The target was the PP2A regulatory subunit TAP46 from Mesangiospermae.

Target sequence: MEDMPLPALFEQAQKIHRTATESGDVDQEVVRKGCKALEKCDEMISKLGLFSTNETKEDISTTNLKYLLVPYYLGELTEKVAQEDRIQILKTSQAKLKVKHIQ

Starting minibinder: SLMNQQQIEDLLDEVATIVRIAAKGFIKYLVRKEGIDLSNPAQREEAKEKIKALFAKIYEFVVAQYPDQPEFIKQLKVLMAELREEALEMVN

Backbone model:
């Protein structure tokens, strides 16, 4: 039911990926929204919503080829989510070990 | 107008670069998000079927961008088959 156009969704996900790559301080909710945006991009691409573009026929255009990177960005952001989940599990385990040590 | 062979080769090189990157990301997504265990033979075969489906989608998408380029499409078919086999080997 999201009617955001593909270019805008993809740009949003690229921005999230750039921020997550350049900083360790990205809100996990934002990263998960980036994943959802990319999953929606994948759905839109599968429906062949980009047959017509404003590209000139005289130039070999590669503008729409960037959308082939959707799986790349999905893999990257999904890895960030998995890494954070693993970090939280370790922090919980470390807290339990510290209580044992004190006692 | 039709692309000459140099234009075809340049475009195929760009497609190959992007597709290799995309395939690696897709495999990472299958493992991390969908929980596919590549050490499990049945799940490895599931991953291979999804990789084949991805490559079919990529082929259709690229053809849609260059529908009036029959020589490019002919060479693209060969390239995509080769890249698909590369990706399938990543999960073997």
């Amino acid at each position: 039911m999201e009617d955001m156009p593909l270019p805008a969704l993809f740009e949003q996900a690229q921005k999230i990926h750039r921020t997550a790559t350049e900083s360790g301080d990205v809100d996990q909710e934002v990263v998960r929204k980036g994943c959802k945006a990319l999953e929606k991009c994948d759905e839109m691409i599968s429906k062949l919503g980009l047959f017509s573009t404003n590209e000139t026929k005289e130039d070999i255009s590669t503008t729409n080829l960037k959308y082939l990177l959707v799986p790349y960005y999905l893999g990257e952001l999904t890895e960030k989510v998995a890494q954070e989940d693993r970090i939280q599990i370790l922090k919980t385990s470390q807290a339990k070990l510290k209580v044992k040590h004190i006692q | 107008s039709l692309m000459n062979q140099q234009q075809i080769e340049d475009l195929l090189d760009e497609v190959a670069t992007i597709v290799r990157i995309a395939a690696k990301g897709f495999i990472k997504y299958l493992v991390r998000k969908e929980g596919i265990d590549l050490s499990n033979p049945a799940q490895r075969e599931e991953a291979k079927e999804k990789i084949k489906a991805l490559f079919a989608k990529i082929y259709e998408f690229v053809v849609a961008q260059y529908p009036d380029q029959p020589e490019f499409i002919k060479q693209l078919k060969v390239l995509m088959a080769e890249l698909r086999e590369e990706a399938l080997e990543m999960v073997n």

Every structure and outcome here was computed rather than measured, with each effect judged by comparing predicted interfaces.

## Mutant 1: position 57

Changing K to Y at position 57 gave a far poorer predicted binder than the starting design, which remained the incumbent. From the binder's second helix, K57 had hydrogen-bonded to target S46. The mutant could not be placed reliably, so a poor fit of the bulky ring was only a possible explanation.

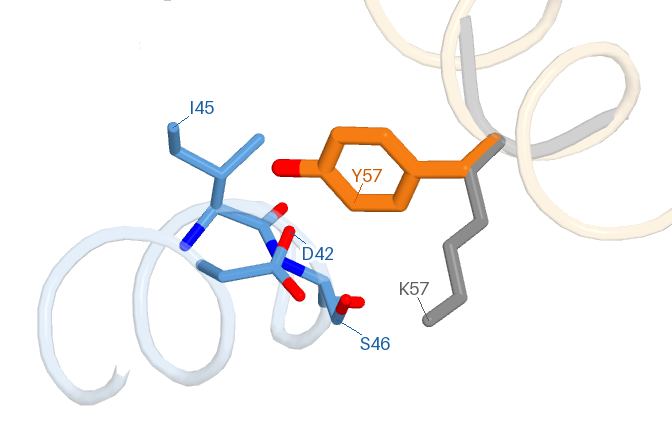
K to Y at position 57, overlaid on the earlier pose, with the old side chain gray, the new one orange and target D42, I45 and S46 blue. Each close-up shows one of several predicted models, with close polar atoms joined by dashes; the text counts only contacts that most of the models share.

## Mutant 2: position 18

With I to L at position 18, the design was expected to be a much stronger binder and became the incumbent. I18, in the first helix, had rested against target L68 and L69. Leucine kept both and reached target L65, while binder V15 and V62 gained contacts with target L65 and L68, respectively. Moving the side-chain branch away from the backbone probably suited this hydrophobic patch.

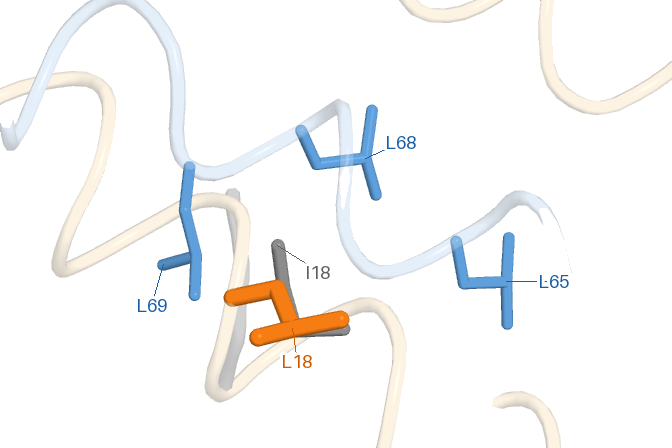
I to L at position 18, beside target L65, L68 and L69.

## Mutant 3: position 58

I to M at position 58 produced a comparable predicted binder, and the incumbent stayed. Either side chain reached from the second helix to target L68. Binder F26 gained packing against target P71, and binder V62 against target L65, but extra contacts brought no clear advantage.

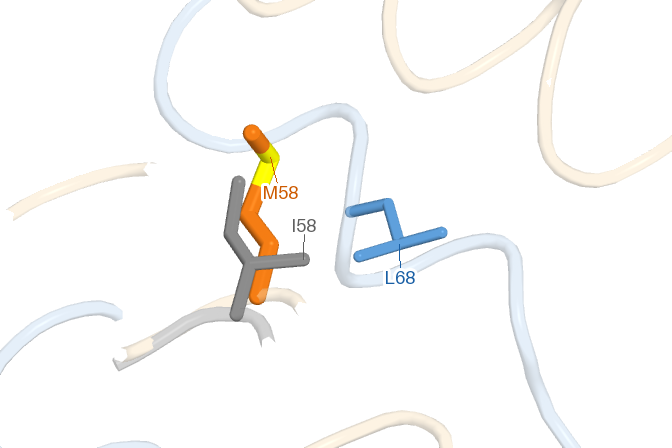
I to M at position 58, with target L68.

## Mutant 4: position 57

The mutant carrying K to Q at position 57 was expected to be a much weaker binder and was dropped. In the incumbent, K57 only grazed target S46. Glutamine made no lasting contact, and binder V62 lost target L68. Lysine's reach or positive charge may have mattered more than its faint contact suggested.

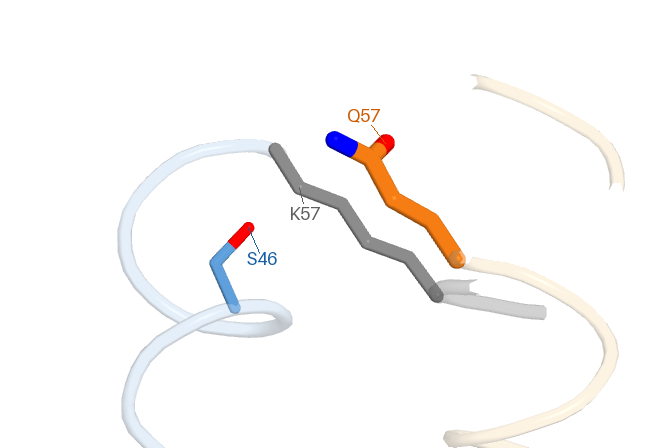
K to Q at position 57, near target S46.

## Mutant 5: positions 26 and 57

Together, F to S at position 26 and K to M at position 57 made a far poorer predicted binder, and neither was kept. Position 26, in the first helix, skimmed target P71 before and after, whereas M57 lost lysine's light touch on target S46. Binder K33 gained a salt bridge to target E39, but binder I21 and V62 parted from target L69 and L68, respectively. The result agreed with a need for lysine at position 57, although the edits could not be separated.

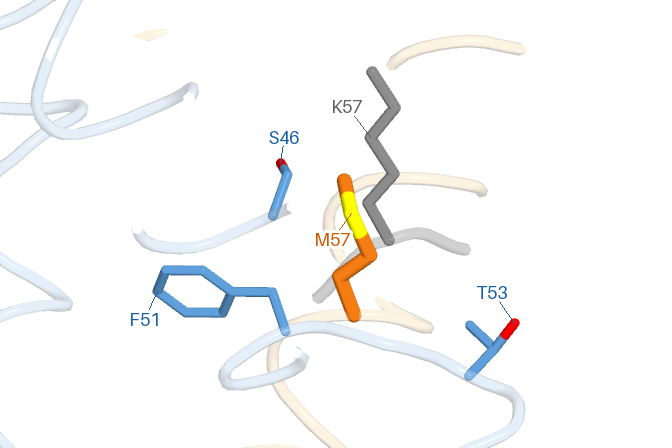
K to M at position 57, with target S46, F51 and T53.

## Mutant 6: positions 14 and 61

E to D at position 14 came with F to L at position 61, and the result, expected to be a much weaker binder, was discarded. Binder E14 had lain against target L65, while F61, in the second helix, had nestled among target I45, N64, Y67 and L68. No dependable pose emerged. Leucine may have underfilled the ring's space, though shortening residue 14 could also have contributed.

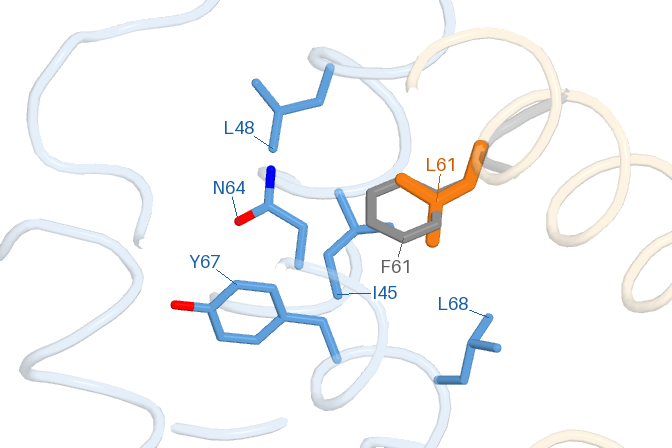
F to L at position 61, overlaid on the earlier pose among target I45, L48, N64, Y67 and L68.

## Mutant 7: position 28

K to D at position 28 yielded a far poorer predicted binder, leaving the incumbent in place. From the first helix, K28 had lain over target G75 and formed a salt bridge with target E76. The mutant's placement was uncertain, but a short, negative side chain would plausibly be repelled by that glutamate.

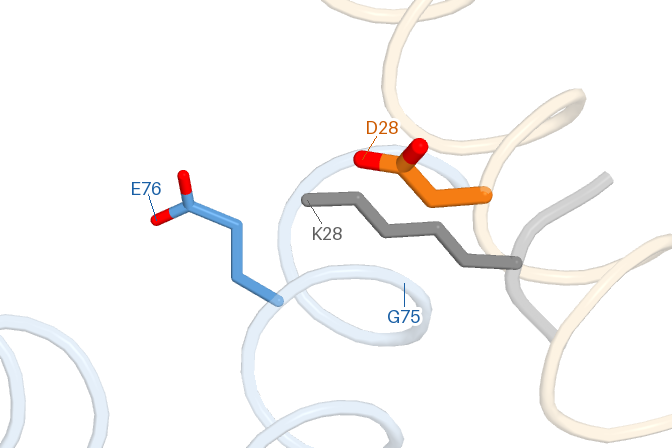
K to D at position 28, with target G75 and E76.

## Mutant 8: positions 13 and 33

After D to E at position 13 and K to R at position 33, both in the first helix, the design was expected to be a weaker binder and was set aside. Neither acid at position 13 held a target contact. Binder K33 had brushed target E39 and T78, whereas arginine settled against T78. These contacts did not explain the decline, and neither edit was tested alone.

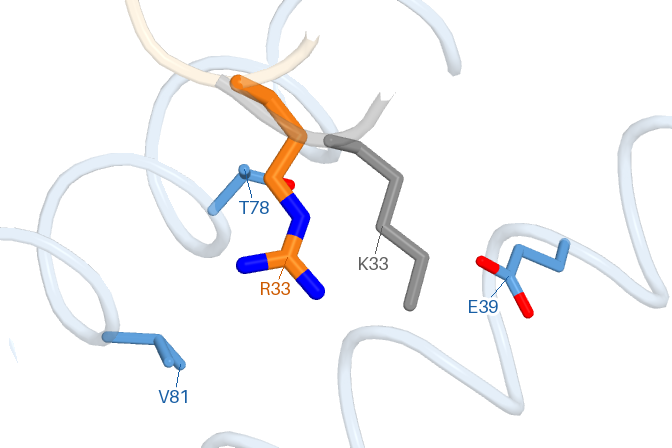
K to R at position 33, near target E39, T78 and V81.

## Mutant 9: positions 22 and 61

Pairing A to I at position 22 with F to M at position 61 gave a far poorer predicted binder, so the incumbent stood. Binder A22, in the first helix, had sat against target P71, and binder F61 against target I45, N64, Y67 and L68. The new complex was too uncertain to interpret. Crowding at the proline, loss of the aromatic ring, or both could have been responsible.

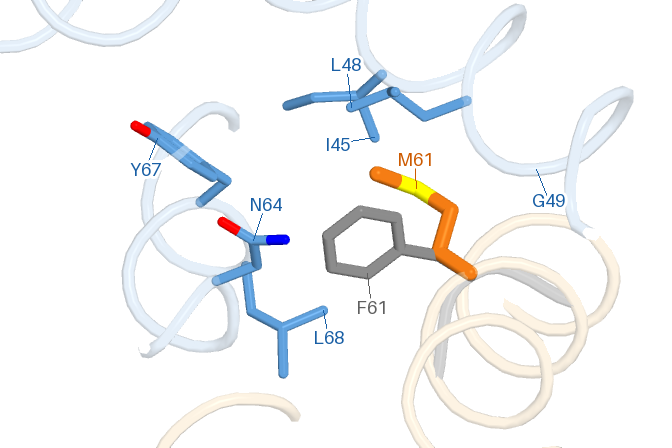
F to M at position 61, superimposed on the earlier pose with target I45, L48, G49, N64, Y67 and L68.

## Mutant 10: position 18

With L to V at position 18, the mutant was expected to be a much weaker binder and was not retained. Binder L18 had spanned target L65, L68 and L69, and no trustworthy pose was found with valine. Valine is shorter than leucine and, like isoleucine, branches next to the backbone, so both reach and shape seemed to count.

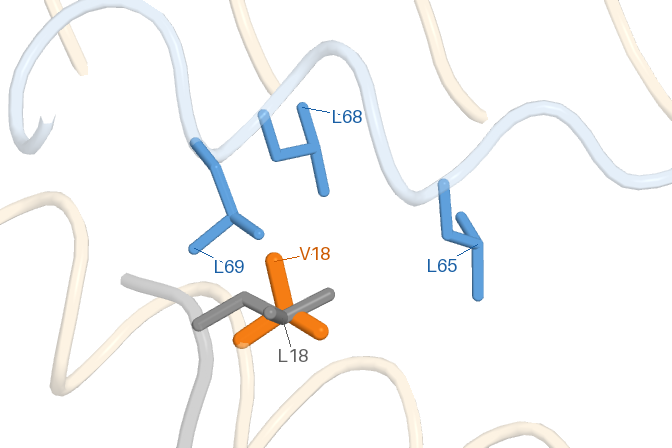
L to V at position 18, beside target L65, L68 and L69.

## Mutant 11: position 25

G to L at position 25 made a far poorer predicted binder and was rejected. This first-helix glycine had lightly touched target P71, Y72 and G75. The mutant had no reliable placement, probably because the helices approached too closely here to admit a large side chain.

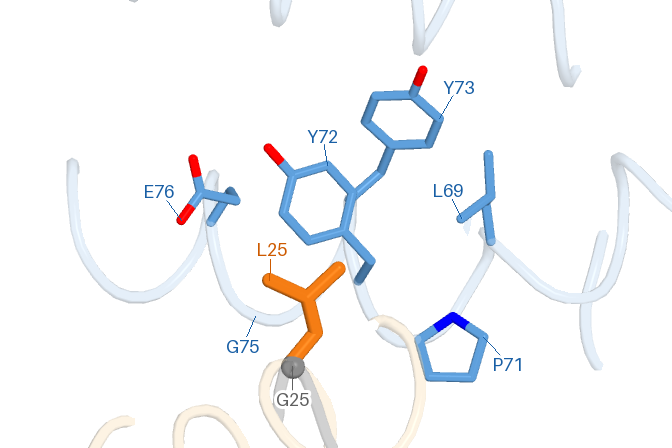
G to L at position 25, overlaid on the earlier pose with target L69, P71, Y72, Y73, G75 and E76.

## Mutant 12: position 33

The edit K to N at position 33 left a design expected to be a weaker binder, and the incumbent held. Lysine's glancing contacts with target E39 and T78 gave way to packing against T78, and binder R32 no longer lay near the like charge of target R86. Neither change explained the loss, and charge alone seemed insufficient, since the arginine-bearing mutant had also fallen behind.

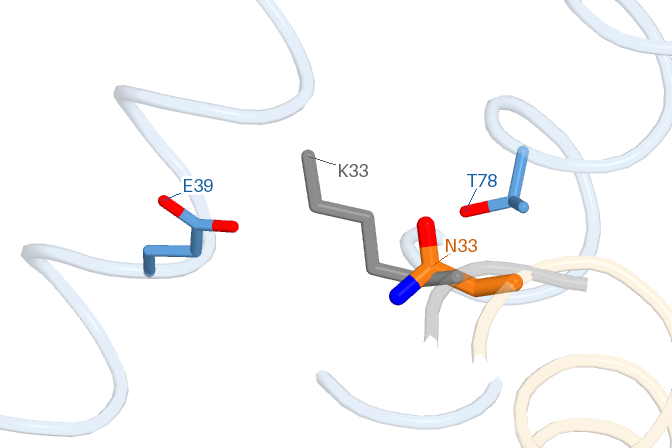
K to N at position 33, with target E39 and T78.

## Mutant 13: position 65

Q to Y at position 65 resulted in a poorer predicted binder and was not carried forward. At the end of the second helix, Q65 had hydrogen-bonded to target N64, whereas tyrosine merely leaned against it. Binder E14 and V15 also lost target L65, and binder V62 lost target L68, suggesting that the ring disturbed the surrounding fit.

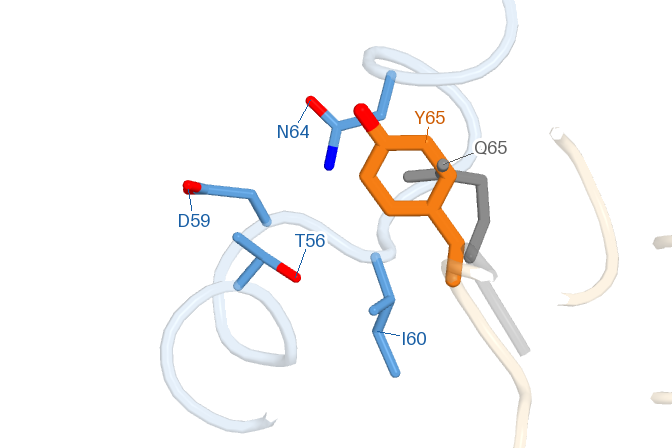
Q to Y at position 65, near target T56, D59, I60 and N64.

## Mutant 14: positions 54 and 58

Combining L to Q at position 54 with I to M at position 58 gave a better predicted binder, and both second-helix edits entered the incumbent. Residue 54 still skimmed target P71, residue 58 still met target L68, and binder F26 gained packing against P71. M58 alone had produced that F26 contact without a benefit, which pointed to Q54, by itself or together with M58. The contacts did not reveal how.

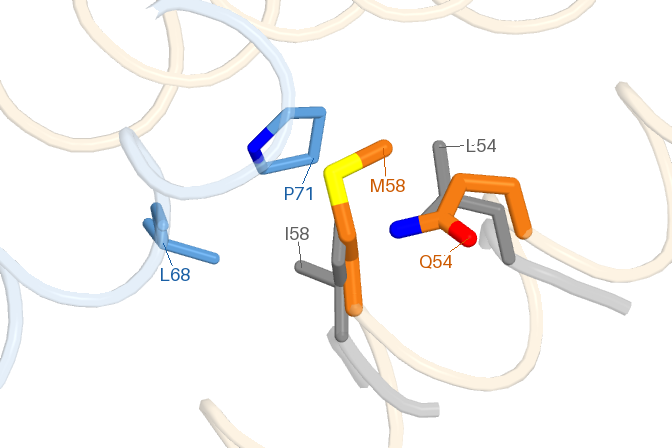
L to Q at position 54 and I to M at position 58, with target L68 and P71.

## Mutant 15: position 14

After E to L at position 14, the design was expected to be about as strong a binder as the incumbent, which was retained. Both side chains reached from the first helix to target T62 and L65, although binder V15 lost its contact with L65. The negative charge appeared dispensable here.

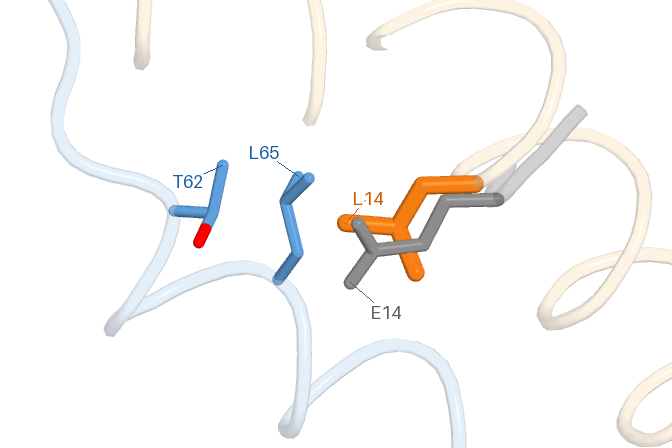
E to L at position 14, beside target T62 and L65.

## Mutant 16: position 21

I to L at position 21 produced a better predicted binder, which took over as incumbent. Like isoleucine, this first-helix leucine lay against target L69 and Y72. Binder Y29 gained a hydrogen bond to target E39, and binder V62 reached target L65. Meanwhile, binder E14 lost target T62 and L65, and binder F26 eased off target P71. The benefit may have come from a subtle reseating of the helices.

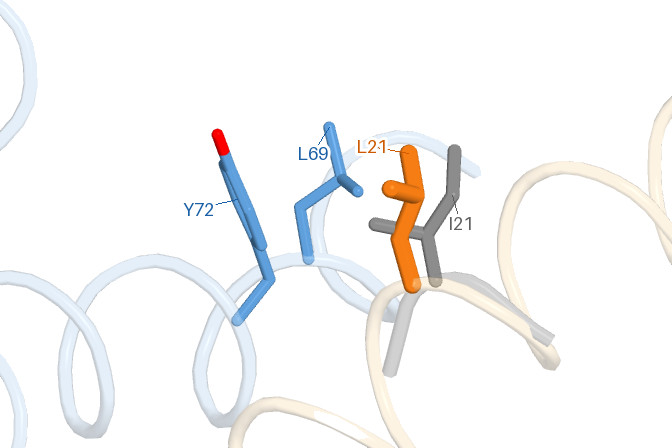
I to L at position 21, with target L69 and Y72.

## Mutant 17: positions 22 and 54

Carrying A to L at position 22 and Q to V at position 54, this mutant was expected to be a much weaker binder and was dropped. Binder A22 had pressed against target P71, which binder Q54 only grazed, and the new pose was unreliable. Enlarging residue 22 again accompanied a large loss, suggesting crowding, but each time another edit was present.

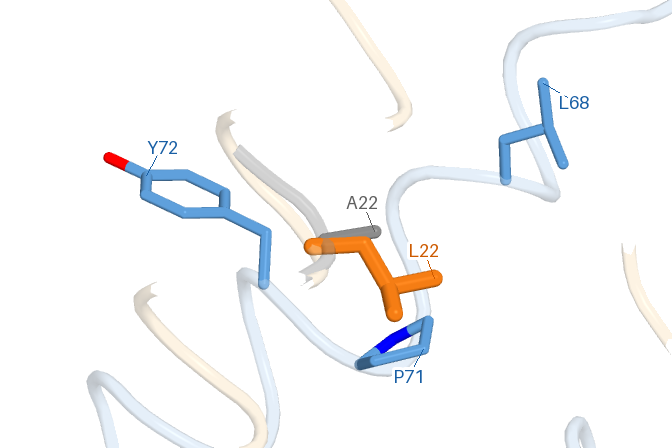
A to L at position 22, superimposed on the earlier pose with target L68, P71 and Y72.

## Mutant 18: position 28

K to Q at position 28 gave neither a clearly better nor a poorer predicted binder, and lysine stayed. Glutamine preserved the packing against target G75 but gave up the salt bridge to target E76. That bridge therefore seemed optional, and aspartate had more likely suffered from its negative charge or short reach.

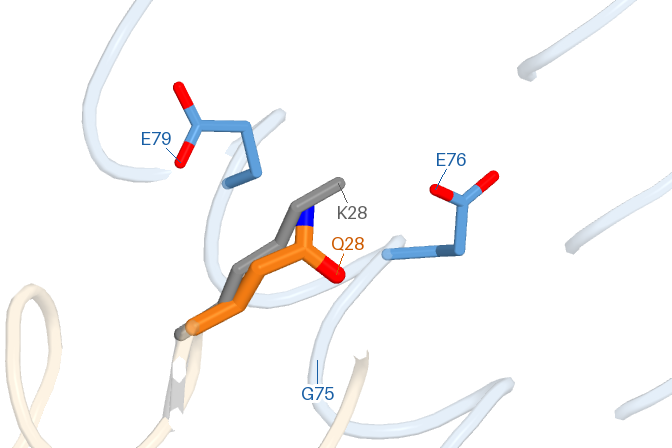
K to Q at position 28, near target G75, E76 and E79.

## What the predictions favored

Mutant 16 was the best overall, a far better predicted binder than the start. It carried I to L at positions 18 and 21, L to Q at position 54 and I to M at position 58.

Final sequence: SLMNQQQIEDLLDEVATLVRLAAKGFIKYLVRKEGIDLSNPAQREEAKEKIKAQFAKMYEFVVAQYPDQPEFIKQLKVLMAELREEALEMVN

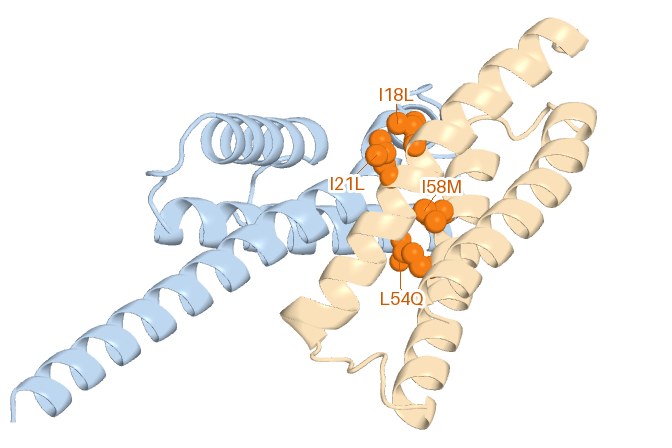
The final complex, with the target pale blue, the binder pale orange and side chains differing from the start as orange spheres.

The predictions favored a closely fitted hydrophobic face over target L65, L68, L69 and Y72. In the confidently modelled final complex, binder V15, L18, L21, M58 and V62 supplied it, with the aromatic F61 against target I45, Y67 and L68. Leucine was preferred to isoleucine at position 21 and especially at 18, and glutamine at 54 was favored alongside methionine at 58. Small residues at binder positions 22 and 25 appeared to suit the close approach to target P71.

Around this core, the favored design met acidic target residues with polar or positive side chains. Binder K57 formed a salt bridge with target D42 and hydrogen-bonded to its backbone and to target S46, and every mutant lacking that lysine was a far poorer predicted binder. Binder Y29 and R32 paired with target E39 and E79, respectively, though neither was varied. Binder position 28 accepted lysine or glutamine, and position 14 glutamate or leucine.

The predictions argued against valine at binder position 18, bulk at 25, aspartate at 28, asparagine at 33, tyrosine at 65 and replacing K57. Less certainly, because those edits came in pairs, they also disfavored enlarging A22 or giving up the ring of F61.